Mutating a nanobody against a MIP18 family-like domain-containing protein

The target was a MIP18 family-like domain-containing protein from Lactobacillaceae, possibly a single domain of it: MLREAAKLSKTETAVMTALADVIDPELGIDMVNLGLIYNVTVVDGHCDIAMTLTTMGCPLGNMLDDAITEAALSVDGVTECDIHLVWEPAWNMGMMTRYAKVALGIHE

The starting nanobody, numbered sequentially rather than by an antibody scheme, was: QVQLQESGGGLVQAGGSLRLSCAASGSIYSFSPAGWYRQAPGKEREQVAGITSGGTTKYADSVKGRFTISRDNDTVYLQMNSLKPEDTAVYYCAAGLKDEERPGLSRRYWGQGTQVTVSS

Modelled complex:
């Protein structure tokens, strides 16, 4: 999670909260706790979400894209949502929150 | 291009019921999330109900238990029961649609609004 690098606006925080309801069906953990959401910005109602997947070519990507879009567009002040699937930096287990690591039985 | 049209508004006595419908024109299949919003004179627009493509619903506290959102293929409904004068507002349908050329981009569309007036 790189959200510590910048303060989130009220609307950006609402989007992150909504994204925490999007569950990875294989792992049972939400996208935010898995560290899959790299950045969220909202400018003049335009929400840009930079995110990744645990492996390139993950078959769940299209399904998660729809769920992410629904979550973002449900937030007041968001009029459009643009999802950017990125592979840099590559996802790794260190990006998960402590909650997610405990839930999956992963030790630092 | 998506155009949303509301219907079912009107004048009703307090305690009565109305059913709003929102239909998409054209060849759309994926307007999600969909929702109903209202704006009373001098007030900010507020969401009263929302529904996802998977059927998950949410409601404003002020309408919970009285209003029910539902959907079928390309129509979204709002059943409004036990209406109160404070429910008087212009009601708007809103929904998201994916851009045809940019699959990562989705945009919210709004209807023109339908007036609901609840008399005491």

All structures and effects on binding here were computed, and none has been tested experimentally.

The first trial, K58Q/L105E/R107H, was expected to weaken the complex greatly. In the nanobody's CDR3, L105 had rested against target D82 and R107 had formed a salt bridge with target E80, while K58 in CDR2 only grazed target S74. The variant could not be placed reliably. Adding a carboxylate and removing a positive charge beside an acidic strand plausibly caused repulsion.

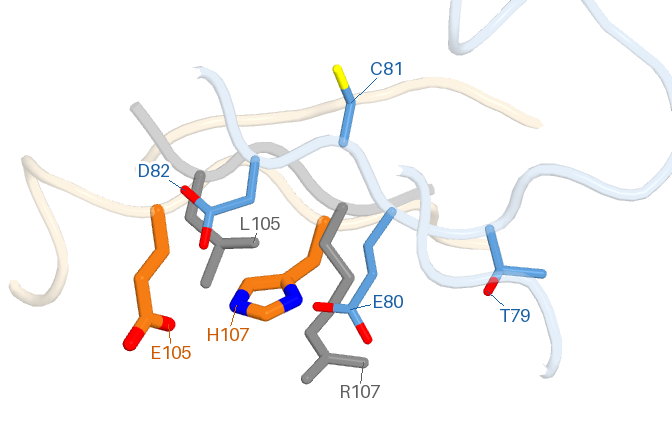
L105E and R107H overlaid on the starting pose near target E80 and D82, with old side chains gray, new ones orange and target residues blue. Here and below, any dashes link polar atoms that lie close in one sampled model; a bond that most other predictions lack is treated as absent in the text.

Per the model, trial 2, S32G/G104N/R107W, probably impaired recognition severely, so the starting design remained the incumbent. S32 in CDR1 had hydrogen-bonded to target E70, and G104 in CDR3 had paired its backbone with target I83. No dependable pose emerged, but glycine lacks serine's hydroxyl, and tryptophan could not have replaced the salt bridge to target E80.

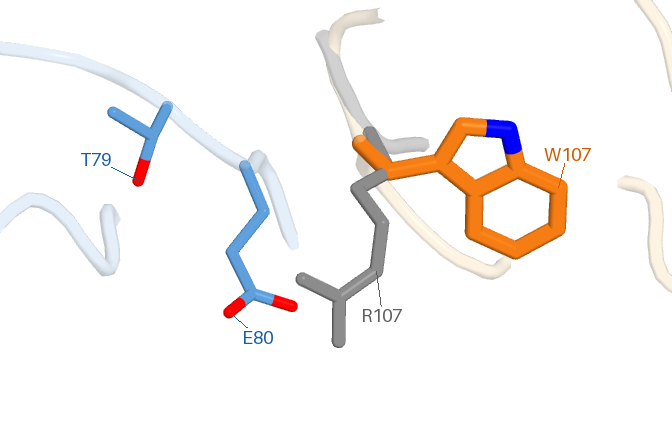
R107W overlaid on the starting pose, beside target T79 and E80.

In trial 3, S30R/L105Y/S106A, predicted recognition was far better than in the incumbent. In CDR1, S30 had made no lasting contact, whereas R30 reached the target's helix and formed a salt bridge with its D66. In CDR3, Y105 kept leucine's contact with target D82 and added packing and a hydrogen bond to target E80. A106 preserved the backbone pairing with target C81 and set its methyl group against target T69.

A positive charge, a ring with a polar tip and a small nonpolar group each seemed suited to their surroundings, though their contributions could not be separated. All three mutations were carried forward in the new incumbent.

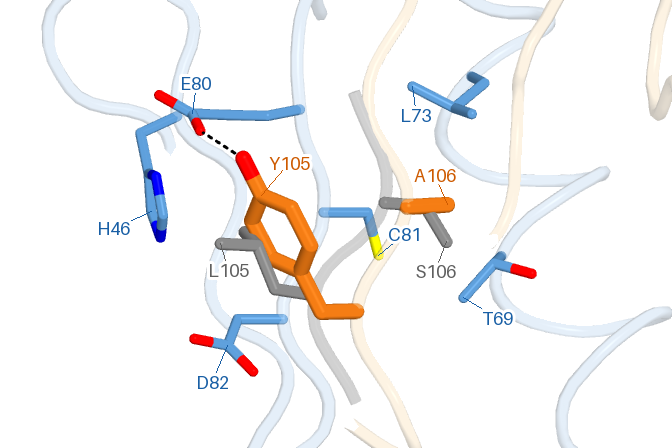
L105Y and S106A with target T69, E80, C81 and D82.

Trial 4, S32F/P33N/T52S, was dropped, with far worse predicted binding. These nanobody positions had converged on target E70: S32 through a hydrogen bond, P33 and CDR2's T52 through packing, with the proline also meeting target L73. The variant's placement was uncertain, but polar asparagine may have been a poor partner for that leucine.

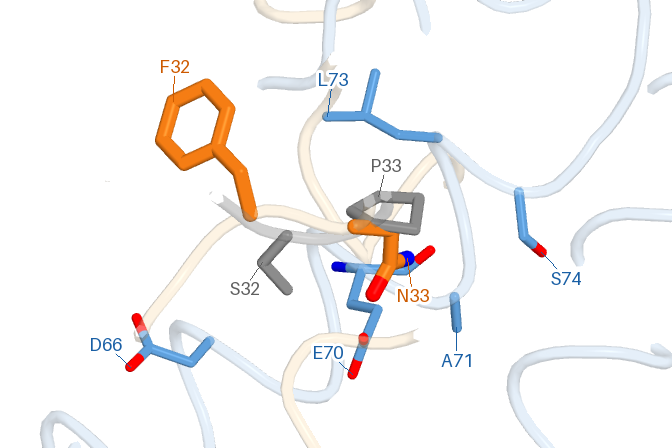
S32F and P33N on the incumbent's pose, near target E70 and L73.

Trial 5, P33S/T52S/G96Y, was expected to leave the complex much weaker. It altered the same nanobody packing against target E70 and L73, and put a large ring in CDR3 where G96 had just brushed that leucine. With no trustworthy structure to inspect, lost nonpolar contact and crowding were only possible explanations.

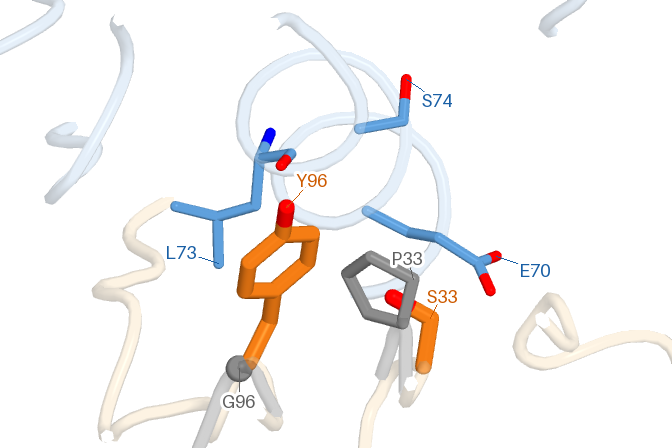
P33S and G96Y on the incumbent's pose, near target E70, L73 and S74.

According to the model, trial 6, R30H/Y105N/A106Y, probably damaged recognition badly. The new contacts were uncertain. Histidine, being mostly neutral, would hardly sustain R30's salt bridge to target D66, and asparagine offered less surface than Y105 had laid over target E80 and D82. Tyrosine may also have been too large for the space A106 occupied against target T69.

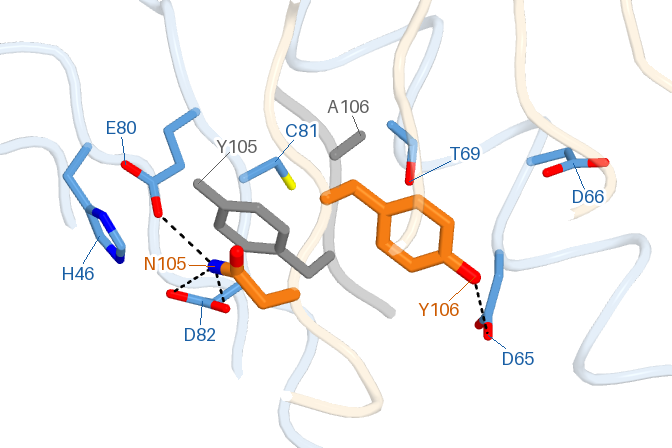
A106Y and Y105N with target T69, E80, C81 and D82.

In trial 7, S53P/R102F/G104R, computed recognition was far poorer than in the incumbent. S53 in CDR2 had hydrogen-bonded to target E70 through both backbone and side chain, and proline can donate through neither. In CDR3, phenylalanine removed the charge R102 had paired with target D82, while arginine added bulk where G104's backbone had bonded to target D65 and I83. Any of these might explain why no clear pose was found.

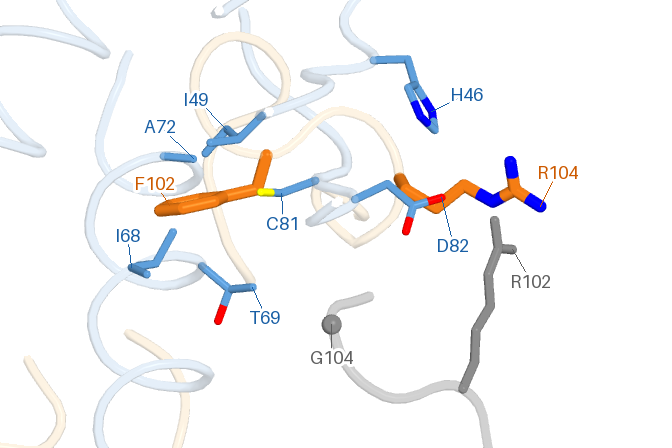
G104R and R102F on the incumbent's pose, near target T69, C81 and D82.

Trial 8, P33H/T52N/R108M, was set aside because it was predicted to bind far worse. R108 in CDR3 had hydrogen-bonded to the backbone of target L73, and had both packed and paired backbones with target T79. Methionine lacks arginine's side-chain donors, and the other mutations may have disturbed packing around target E70. The model offered no firm arrangement in which to check this.

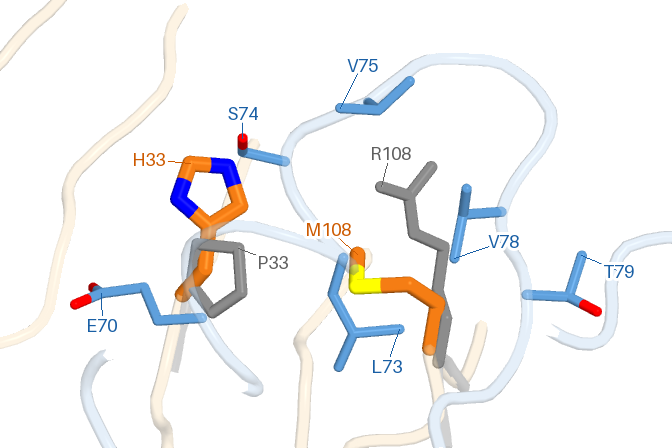
R108M and P33H on the incumbent's pose, near target E70, L73 and T79.

Trial 9, T52E/R102K/P103G, was expected to weaken the complex sharply. It placed a carboxylate where the nanobody's T52 had touched target E70, which suggested repulsion. Lysine retained the charge R102 had offered target D82. P103 had only skimmed target D65, but glycine there may have loosened CDR3. The variant's own contacts stayed unresolved.

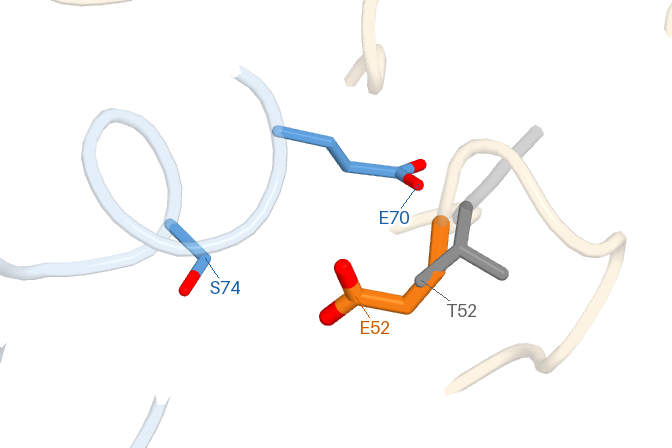
T52E on the incumbent's pose, beside target E70 and S74.

Per the model, trial 10, P33H/G104T/Y105F, probably cost a great deal of recognition. Phenylalanine lacked the hydroxyl with which Y105 had bonded to target E80, and histidine changed the surface facing target L73. Branched threonine may have hindered the close backbone approach of G104 to target I83, although no convincing pose was available to show it.

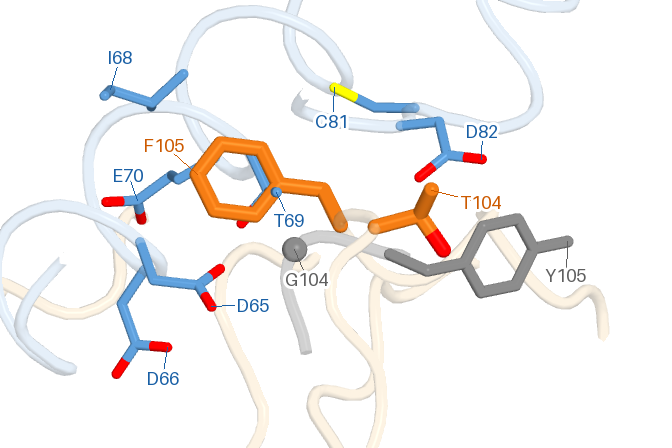
Y105F and G104T on the incumbent's pose, near target D65, T69 and D82.

In trial 11, P33N/A106L/R108D, modelled recognition fell far below the incumbent's. The nanobody's A106 and R108 had lain along target C81 and T79, and the variant found no settled position. Leucine may have overfilled the alanine's space, aspartate brought negative charge toward an acidic strand, and asparagine made the contact with target L73 more polar.

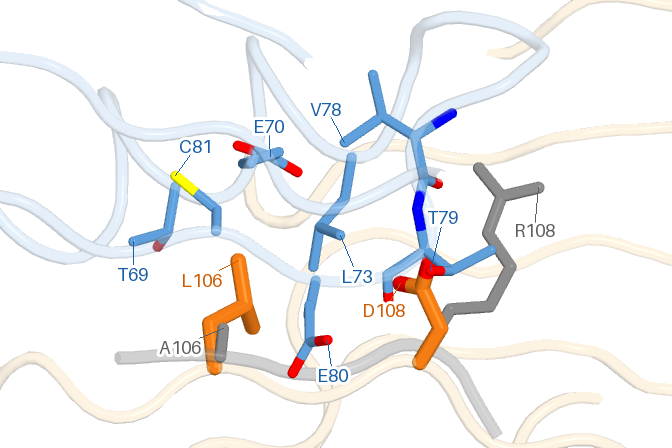
R108D and A106L on the incumbent's pose, near target T69, T79, E80 and C81.

Trial 12, I28D/S32F/T52S, was discarded, its predicted binding much worse. I28 in CDR1 had no persistent contact with the target, so contacts could not explain any part it played. The other mutations, shared with trial 4, removed a hydrogen-bonding hydroxyl and trimmed a side chain beside target E70. Again the complex was poorly defined, though that pair was never tested alone.

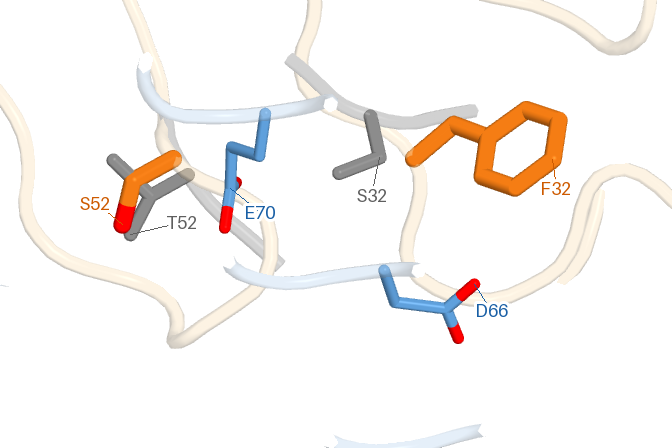
S32F and T52S on the incumbent's pose, beside target D66 and E70.

Trial 13, S32A/S53L/G96D, was expected to destabilize the complex greatly. The nanobody's S32 and S53 had both offered hydroxyls to target E70, and neither replacement could do so. Aspartate also introduced a charge near the nonpolar target L73. Either effect could have mattered, but the new geometry was too uncertain to tell.

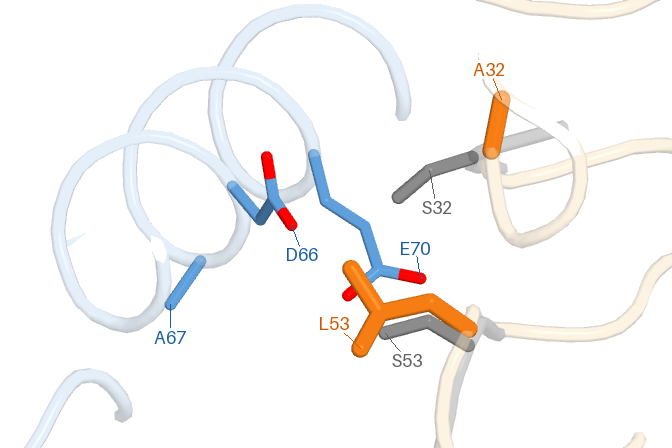
S53L and S32A on the incumbent's pose, near target D66, A67 and E70.

By the model's estimate, trial 14, P103R/G104M/R108Y, probably impaired recognition heavily. The nanobody's G104 and R108 had held opposite ends of the backbone pairing, at target I83 and T79. No credible pose replaced that arrangement. Proline and glycine have unusual backbone preferences, so exchanging both may have reshaped the loop.

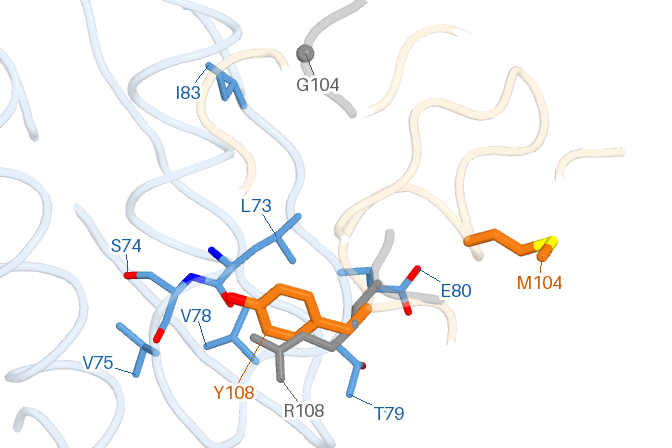
R108Y and G104M on the incumbent's pose, near target L73, T79 and I83.

In trial 15, K98S/A106S/R108L, predicted recognition was much poorer than in the incumbent. K98 in CDR3 had formed salt bridges with target D65 and D66 and a hydrogen bond to target T69, and serine had neither its charge nor its reach. Leucine could not copy R108's side-chain bond to target L73. Since the starting nanobody had docked with S106, these losses seemed likelier reasons for the lack of a reliable pose.

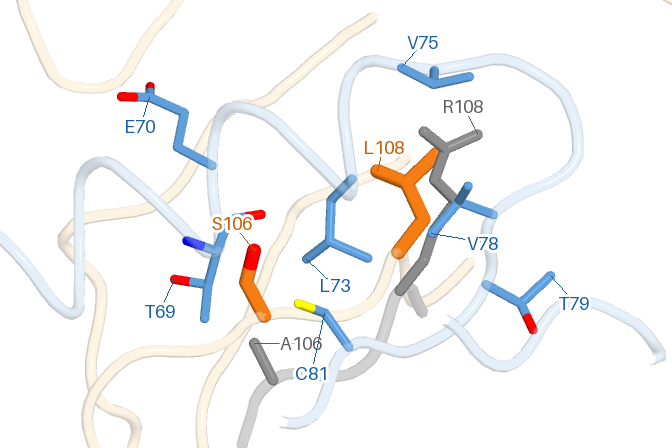
R108L and A106S on the incumbent's pose, near target T69, L73, T79 and C81.

Trial 16, P33V/S53Y/R108I, was dropped as a far weaker predicted binder. Valine kept a nonpolar group for target L73, but tyrosine was much larger than the serine that had bonded to target E70, and isoleucine removed arginine's polar tip near target T79. Crowding and lost hydrogen bonding were reasonable guesses, given no well-defined complex.

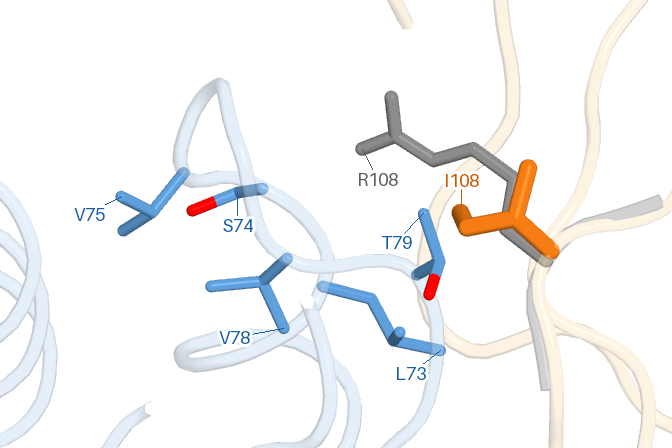
R108I on the incumbent's pose, near target L73, V78 and T79.

Trial 17, P33K/K98S/R102H, was expected to weaken the complex by a wide margin. It removed the nanobody charges that had met target D65, D66 and D82, and added one where proline had touched target E70 and L73. The model could not position this variant with confidence, perhaps because the location of a positive charge mattered even on so acidic a surface.

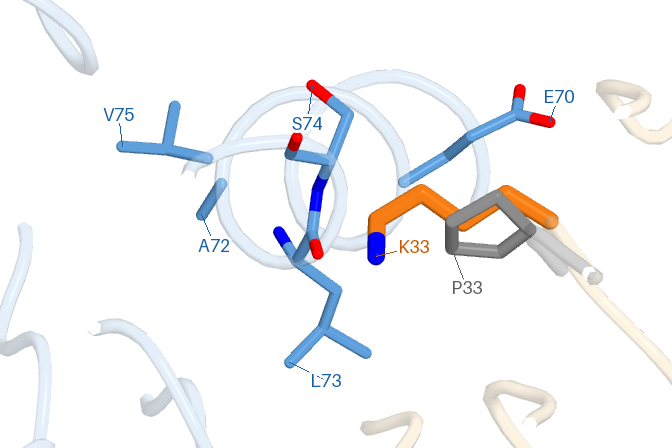
P33K on the incumbent's pose, near target E70, L73 and S74.

Per the model, trial 18, S32L/P33M/E100L, probably enhanced recognition greatly, and it became the incumbent. In CDR1, L32 exchanged serine's hydrogen bond to target E70 for packing across target D66, T69 and E70. M33 met target E70 and L73 as proline had, but with a longer, more flexible chain. Position 100 in CDR3 made no lasting contact before or after, though removing its negative charge may have eased repulsion.

Elsewhere, the nanobody's K98 lost its salt bridge to target D66, and its R108 lost the bond to target L73's backbone. Broader nonpolar coverage of the helix plausibly outweighed those losses, but no single mutation could be credited.

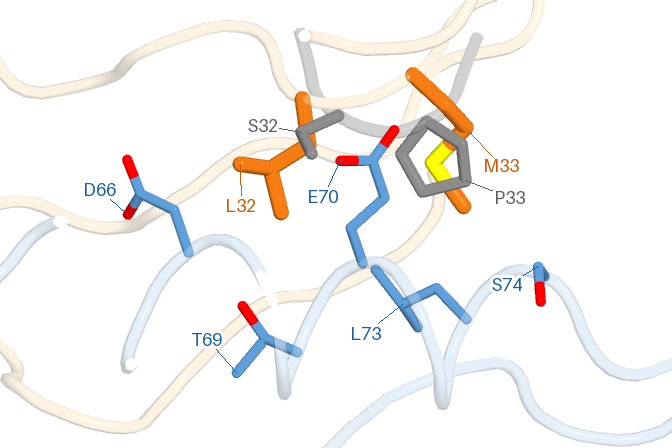
S32L and P33M with target D66, T69, E70 and L73.

The best design overall therefore combined S30R/L105Y/S106A with S32L/P33M/E100L and was predicted to bind far better than the start: QVQLQESGGGLVQAGGSLRLSCAASGSIYRFLMAGWYRQAPGKEREQVAGITSGGTTKYADSVKGRFTISRDNDTVYLQMNSLKPEDTAVYYCAAGLKDLERPGYARRYWGQGTQVTVSS

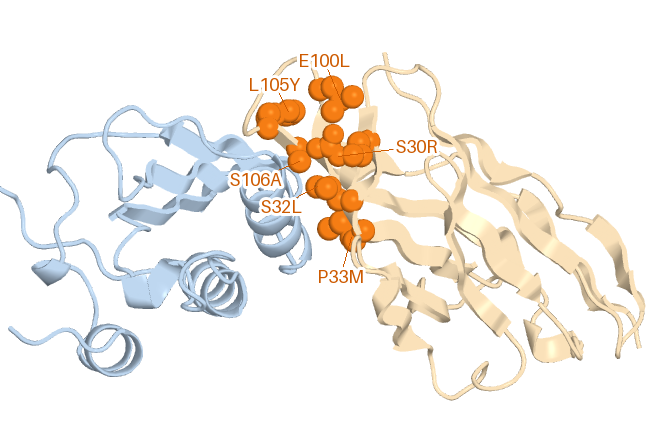
The whole final complex, with the target pale blue, the nanobody pale orange and the side chains changed from the start as orange spheres.

So what did this target want from a binder? Mutations always came in threes, so preferences at single positions remained inferences. Along the target's strand, the predictions favored CDR3 backbone pairing from G104, A106 and R108 to target I83, C81 and T79, with small residues at 104 and 106 and a tyrosine between them. They also favored positive nanobody side chains facing the target's acids: R30 for D66, K98 for D65, R102 for D82 and R107 for E80.

On the target's helix, the predictions favored aliphatic side chains such as leucine and methionine at nanobody positions 32 and 33, and a small hydrogen-bond donor, serine, at 53 for target E70. They disfavored combinations that stripped away the positive charges, added carboxylates near this acidic face, or put bulk at nanobody positions 53, 96, 104 and 106.